Designing a minibinder against a DUF2478 domain-containing protein

The target is a DUF2478 domain-containing protein from a Chloroflexota bacterium, or possibly one domain of it. Its binding site combines a largely nonpolar helical surface with loops bearing polar and positively charged residues.

Target sequence: MRIILLTAERGAGKTTACQRLIALARADGCTPGGIVAPARYDTAGSKVGIDVVDVASGERRSLAMVERDALRATVGQYRFDPAVEAWALHVLLTSLDQPLDIAIIDEIGPLELLQGKGYAPVLERLPHARCRSAVILVRTSLAETLVERLRPLSPVTVRLTLTNRDEVPPTLLQEVQARG

Starting minibinder, 93 residues: GILRELFRGAAALVERVLAQPDPAYKVQAIYRYDDFIDEIEEAERRGELPSEEARRAKRILRALAEAVERNDAAELRRLLREIRRGSFRSFLR

The two are predicted to dock like this:
Amino acid sequence: MRIILLTAERGAGKTTACQRLIALARADGCTPGGIVAPARYDTAGSKVGIDVVDVASGERRSLAMVERDALRATVGQYRFDPAVEAWALHVLLTSLDQPLDIAIIDEIGPLELLQGKGYAPVLERLPHARCRSAVILVRTSLAETLVERLRPLSPVTVRLTLTNRDEVPPTLLQEVQARG
Amino acid sequence: GILRELFRGAAALVERVLAQPDPAYKVQAIYRYDDFIDEIEEAERRGELPSEEARRAKRILRALAEAVERNDAAELRRLLREIRRGSFRSFLR
């Protein structure tokens, strides 16, 4: 199994790059799965929530909403819906048990790596996954931590920037399709 | 103004992490610094914050997040001192 860690500079659009990878993969006859987590914006361009989409089925649910009451916010300024979070984790774990060409994991962050919550069980499942490849979205500052966590699986890091963002999705598809 | 309140909140998060390096406090701090950066970018976009002040503020918030991630208490204390010594004494009014 091939593991690619996708990092990005701020504003480069990791989730958008994965959505383009999904489209390219389908056009090439590859079977994508997993989860993407697009941000939701209001009409003024302010981020008001986070959705999750089951890549295989297209099913979309509202994972998180901006929470003005700091006592009710669960992660940063957001209140996460525990039922949707559990559903997204189930989609990811199920996807890793399928012979997918690409499983997208959007994303592994401080919640998972520092607190052992959220999608952390996915990291335990990866050594036994049946999918051919996984693309894991991770913030740049935590990429080395995730490399160390996944060392036996020899992950490869790809960095998305404002200047290369059009080239990265086709490059990821080539990397996923490479013989090994 | 916005920077004063924002960095008061950022300093409180650093103090909590330094006093008790609980993983939950670290995770919340890292995500709150991202939120603060979003607020600065919105204020800049609306013309409410000069670009130089926005860049400087975001640099410090990014450094805070990275120091939390690395458990770098010395850097956290250094950044906290920078915040408190009036690196942002020219608050927007």

At the start, V27, I30 and Y31 of binder helix 2 gather around target P110, while binder D34, D38 and E41 pair with target R139 or R10. Helix 3 also reaches the site. Each step alters the parent, meaning the best design so far. All structures and binding effects here are computed, not measured.

Does E69F, in binder helix 3, cost any binding? No, it brings a predicted gain. The glutamate forms a salt bridge with target R139, hydrogen-bonds to S141 and touches L142. Phenylalanine gives up the polar links and settles among target L113, L114, L142 and T145. Covering this nonpolar patch is probably worth more than the lost charge pair. E69F is carried forward.

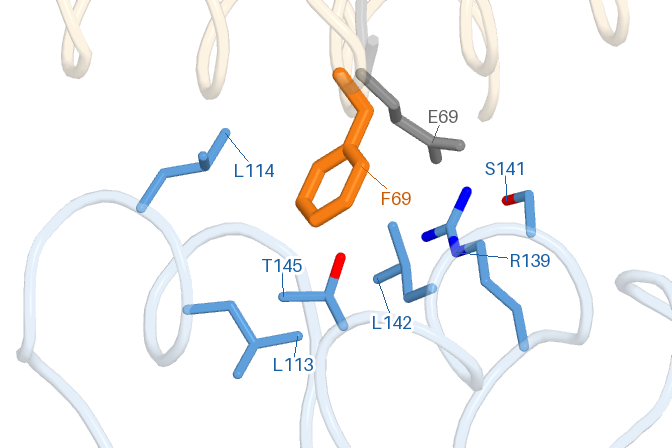
E69F is shown with the old side chain gray, the new one orange, and target L113, L114, R139, S141, L142 and T145 blue. These views use one predicted model apiece and draw its polar contacts as dashes; the text follows the consensus of the predictions, so the two can differ.

If the parent acquires A11I, which way does binding move? Probably nowhere, as the prediction stays about level. Neither alanine nor the larger isoleucine makes steady contact with the target from this helix 1 position. The parent stays.

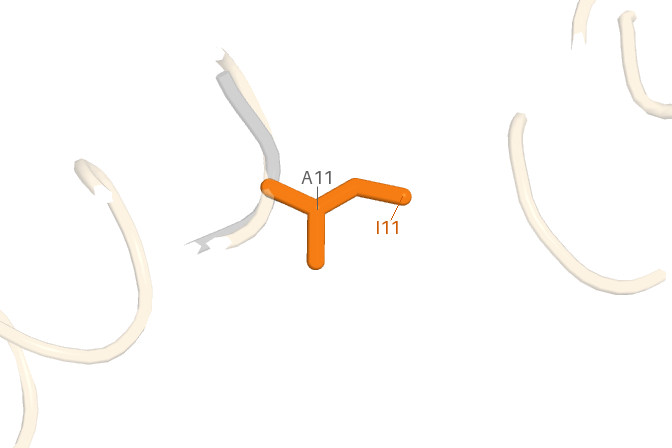
A11I is shown, with no target residue close enough to draw.

What happens when Y31N, D38P, E42K and R45E enter helix 2? Predicted binding falls sharply, and the binder cannot be placed reliably. In the parent, Y31 lies against target V75, P110 and L111 and hydrogen-bonds to the L111 backbone. Binder D38 pairs with target R10, while E42 and R45 engage the target's A44 to S46 loop. Losing the ring, putting proline in a helix and reversing charges could each hurt. None is kept.

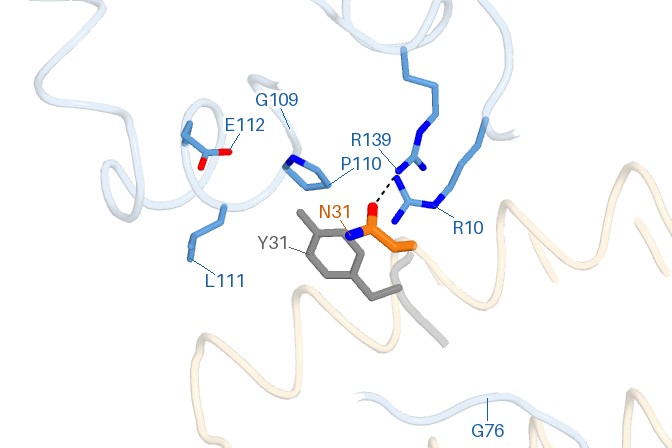
Y31N is shown near target G76, P110, L111 and R139.

Do R62E, A65G, E66A and R70H in helix 3 raise binding? They do, by prediction. Binder H70 gains a hydrogen bond to the backbone of target S141, where arginine has no steady contact, while A66 only grazes the serine that E66 rests against. Position 62 stays at the edge of target R10, so glutamate may relieve repulsion. Position 65 makes no steady contact either way. The credit cannot be divided, and all four substitutions join the parent.

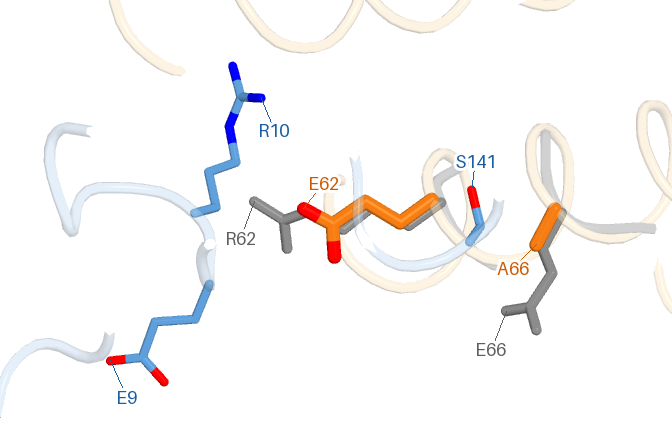
R62E and E66A are shown with target E9, R10 and S141.

Is there a cost to A24L, E41L, R45E and A57R? Yes, predicted binding drops. In helix 2, E41L removes a salt bridge with target R10, and R45E removes hydrogen bonds to target S46 and the A44 backbone. Binder position 24 still only brushes target Q115, and position 57 in helix 3 has no steady partner. The lost polar links are a plausible cause, and the parent is retained.

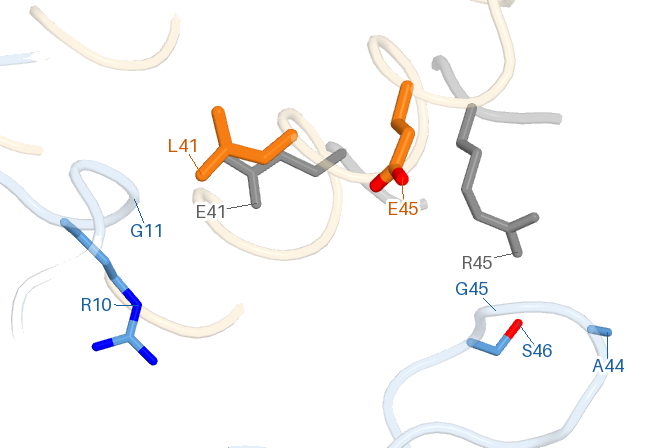
R45E and E41L are shown with target R10, G11, A44, G45 and S46.

Were the parent to take on R32Y, I37V, K58M and F69L, where would binding go? Most likely far downward, according to the prediction. Binder L69 keeps only target L114 from the patch that phenylalanine covers. Y32 gains contact with target A70, G76 and Q77, while binder positions 37 and 58 meet target R10 much as before. Contacts also shift elsewhere, suggesting a repositioned binder whose new contacts do not repay its losses. The set is discarded.

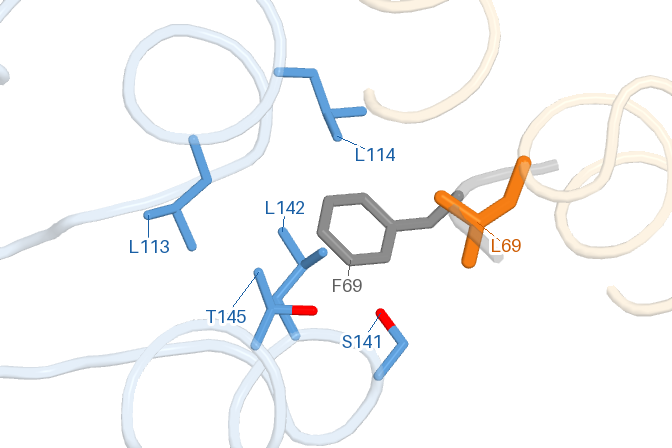
F69L is shown with target L113, L114, S141, L142 and T145.

What becomes of binding with V27Y, Y31N, E39N and E41W in helix 2? It is predicted to decrease greatly, with no dependable bound arrangement. The parent's V27 fits among target P110, L111, L114 and Q115, where tyrosine may be too bulky. The binder also loses the Y31 ring and the E41 charge that pairs with target R10, whereas E39 has no steady contact to lose. No single cause is isolated, and the parent stands.

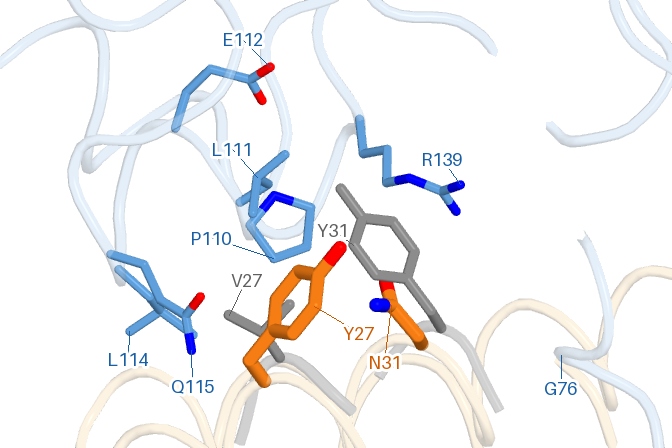
V27Y and Y31N are shown near target P110, L111, L114 and Q115.

Would you say that P23W, D38E, E62D and F69N raise binding? They don't; they lower it greatly in the model. Binder W23 loses proline's contact with target L114. N69 touches target L142 and hydrogen-bonds to the S141 backbone, but leaves L113, L114 and T145. Binder E38 keeps target K47 and trades R10 for hydrogen bonds to Q77 and Y78, while binder D62 picks up R10. These polar gains apparently cannot replace the nonpolar contact, and nothing is carried forward.

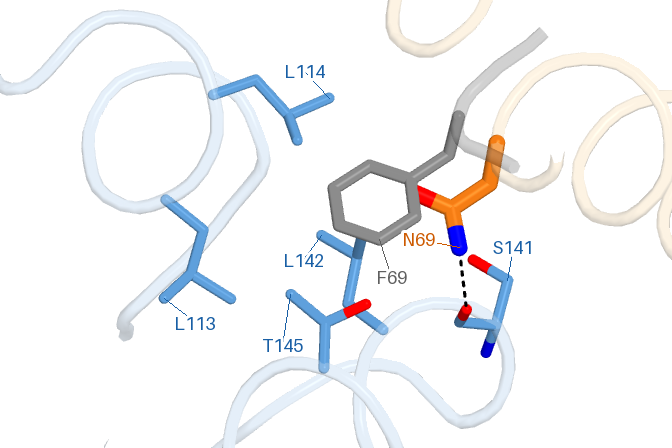
F69N is shown with target L113, L114, S141, L142 and T145.

Does A63E sacrifice any binding? No, predicted binding roughly holds. This helix 3 position has no steady target contact before or after, so the added charge seems to find no partner. The parent is unchanged.

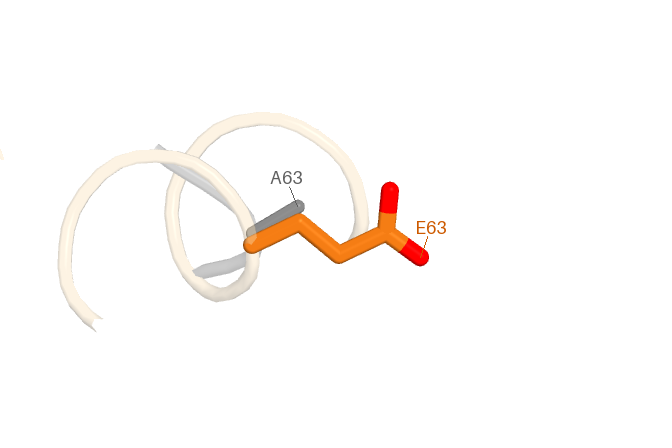
A63E is shown, with no target residue within drawing distance.

In which direction would P23R, I37L, R45E and E62R move binding? Steeply downward, the prediction suggests. Binder R23 touches target L114 and Q115 and hydrogen-bonds to the L114 backbone, and L37 still meets target R10. However, binder E45 loses the hydrogen bonds to target A44 and S46, R62 has no steady contact, and V27 parts from target L111. A local gain can evidently accompany an overall loss. The set is dropped.

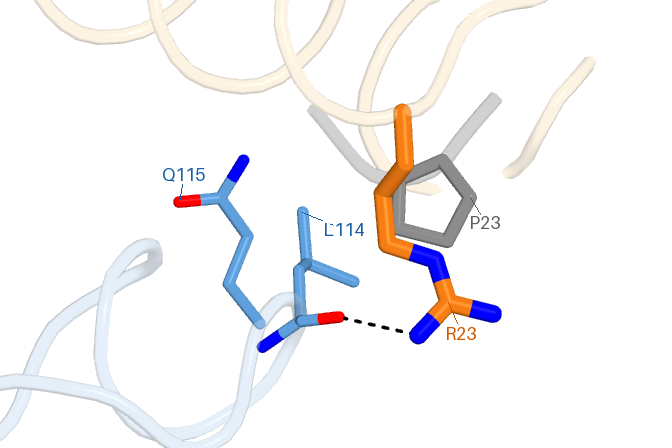
P23R is shown with target L114 and Q115.

Suppose Y31N, R32F, E39A and E62V are introduced: what happens to binding? A large decrease is predicted, and the binder's placement becomes uncertain. The parent's R32, E39 and E62 have little or no target contact. Suspicion therefore falls on Y31N, since a short amide could hardly span target V75, P110 and L111 as tyrosine does, although this substitution is not tested alone. The parent remains.

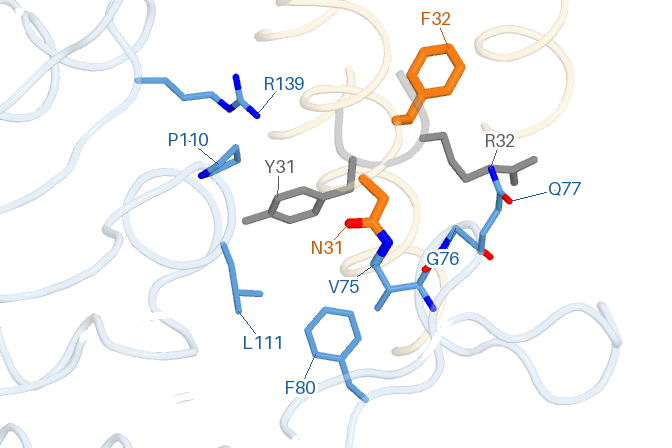
Y31N and R32F are shown near target V75, G76, Q77, P110 and L111.

Is binding raised by K26Y, R32L, I37D and D38Y in helix 2? No, it is predicted to be far weaker, and no trustworthy complex emerges. In the parent, K26 leans on target L114, R32 skims G76 and Q77, and I37 lies along R10. D38Y removes the charge that pairs with target R10 and K47, which may contribute, but the new contacts are unknown. None is adopted.

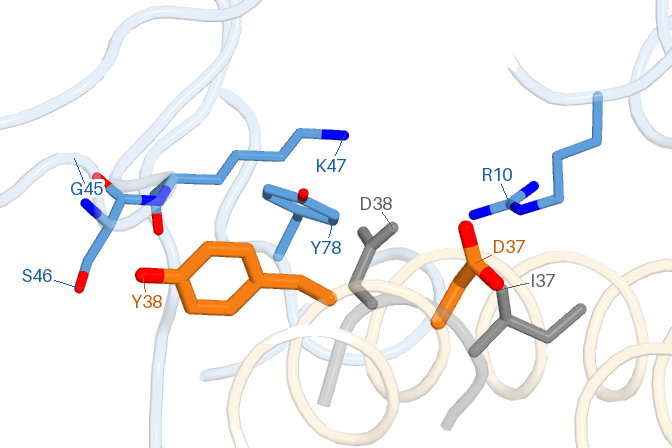
D38Y and I37D are laid onto the parent's pose beside target R10, G45, S46, K47 and Y78.

Do P23H, R32D, R45P and F69L cost anything? Yes, much predicted binding is lost, along with any reliable placement. The parent's P23 and F69 both touch target L114, and its R45 holds target A44 and S46, while R32 is marginal. Proline cannot make arginine's hydrogen bonds and may distort helix 2, but the effects cannot be separated. The parent is kept.

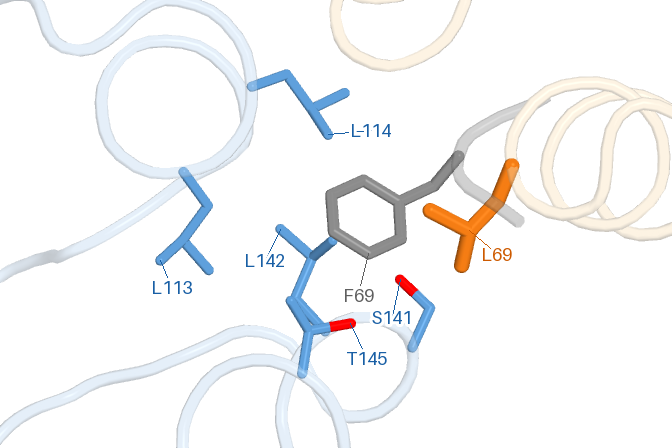
F69L is shown beside target L113, L114, S141, L142 and T145.

If the parent acquires F69L alone, which way does binding move? Downward, in the prediction. Leucine touches target L114, S141 and L142 but misses L113 and T145, and binder P23 and K26 lose their hold on target L114. Being nonpolar seems insufficient here, as the ring's size and shape probably matter too. F69 stays.

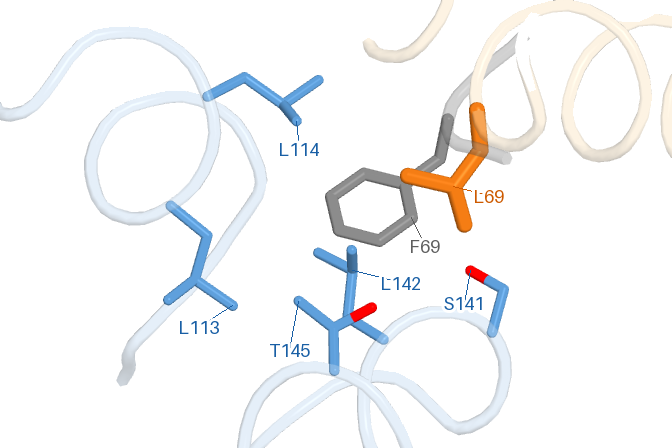
F69L is shown among target L113, L114, S141, L142 and T145.

Does F69E, a return to the starting residue, raise binding? It doesn't; it lowers predicted binding. Glutamate regains its links to target R139 and S141 and still touches L142, but leaves L113, L114 and T145. Binder P23 and K26 again lose target L114. This supports the inference that covering the patch outweighs the salt bridge, and F69 is retained.

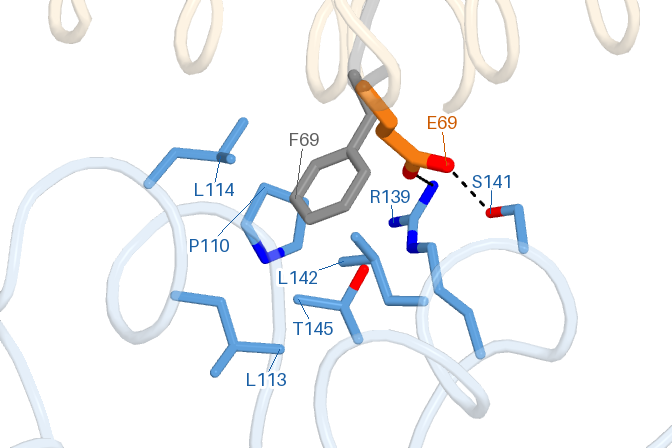
F69E is shown with target L113, L114, R139, S141, L142 and T145.

The best design carries R62E, A65G, E66A, E69F and R70H. It is predicted to bind far better than the start, with a confidently modelled interface.

Final sequence: GILRELFRGAAALVERVLAQPDPAYKVQAIYRYDDFIDEIEEAERRGELPSEEARRAKRILEALGAAVFHNDAAELRRLLREIRRGSFRSFLR

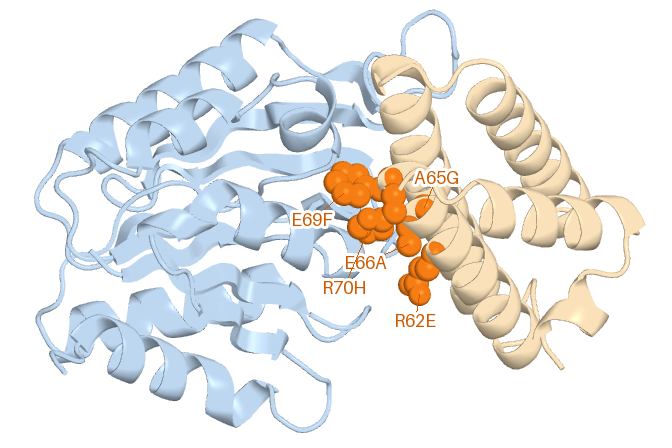
The final complex is shown with the target pale blue, the binder pale orange, and side chains that differ from the start as orange spheres.

The predictions most clearly favor phenylalanine at binder position 69, covering target L113, L114, L142 and T145; leucine and glutamate each do worse. They also favor E62, G65, A66 and H70 as a group. The substitutions tried at noncontacting positions 11 and 63 make little difference.

On helix 2, the evidence comes from contacts and combined substitutions, so it is less specific. The favored binder sets P23, K26, a compact V27, I30 and an aromatic Y31 against the target surface around P110, L111 and L114. Its acidic D34, D38 and E41 meet target R139, R10 and K47, with nonpolar I37 alongside R10. Binder D35, E42 and R45 hydrogen-bond to the target loops at Q77, S46 and A44. The predictions disfavor combinations that remove the ring at 31 or 69, reverse the charge at 45, or introduce proline at 38 or 45.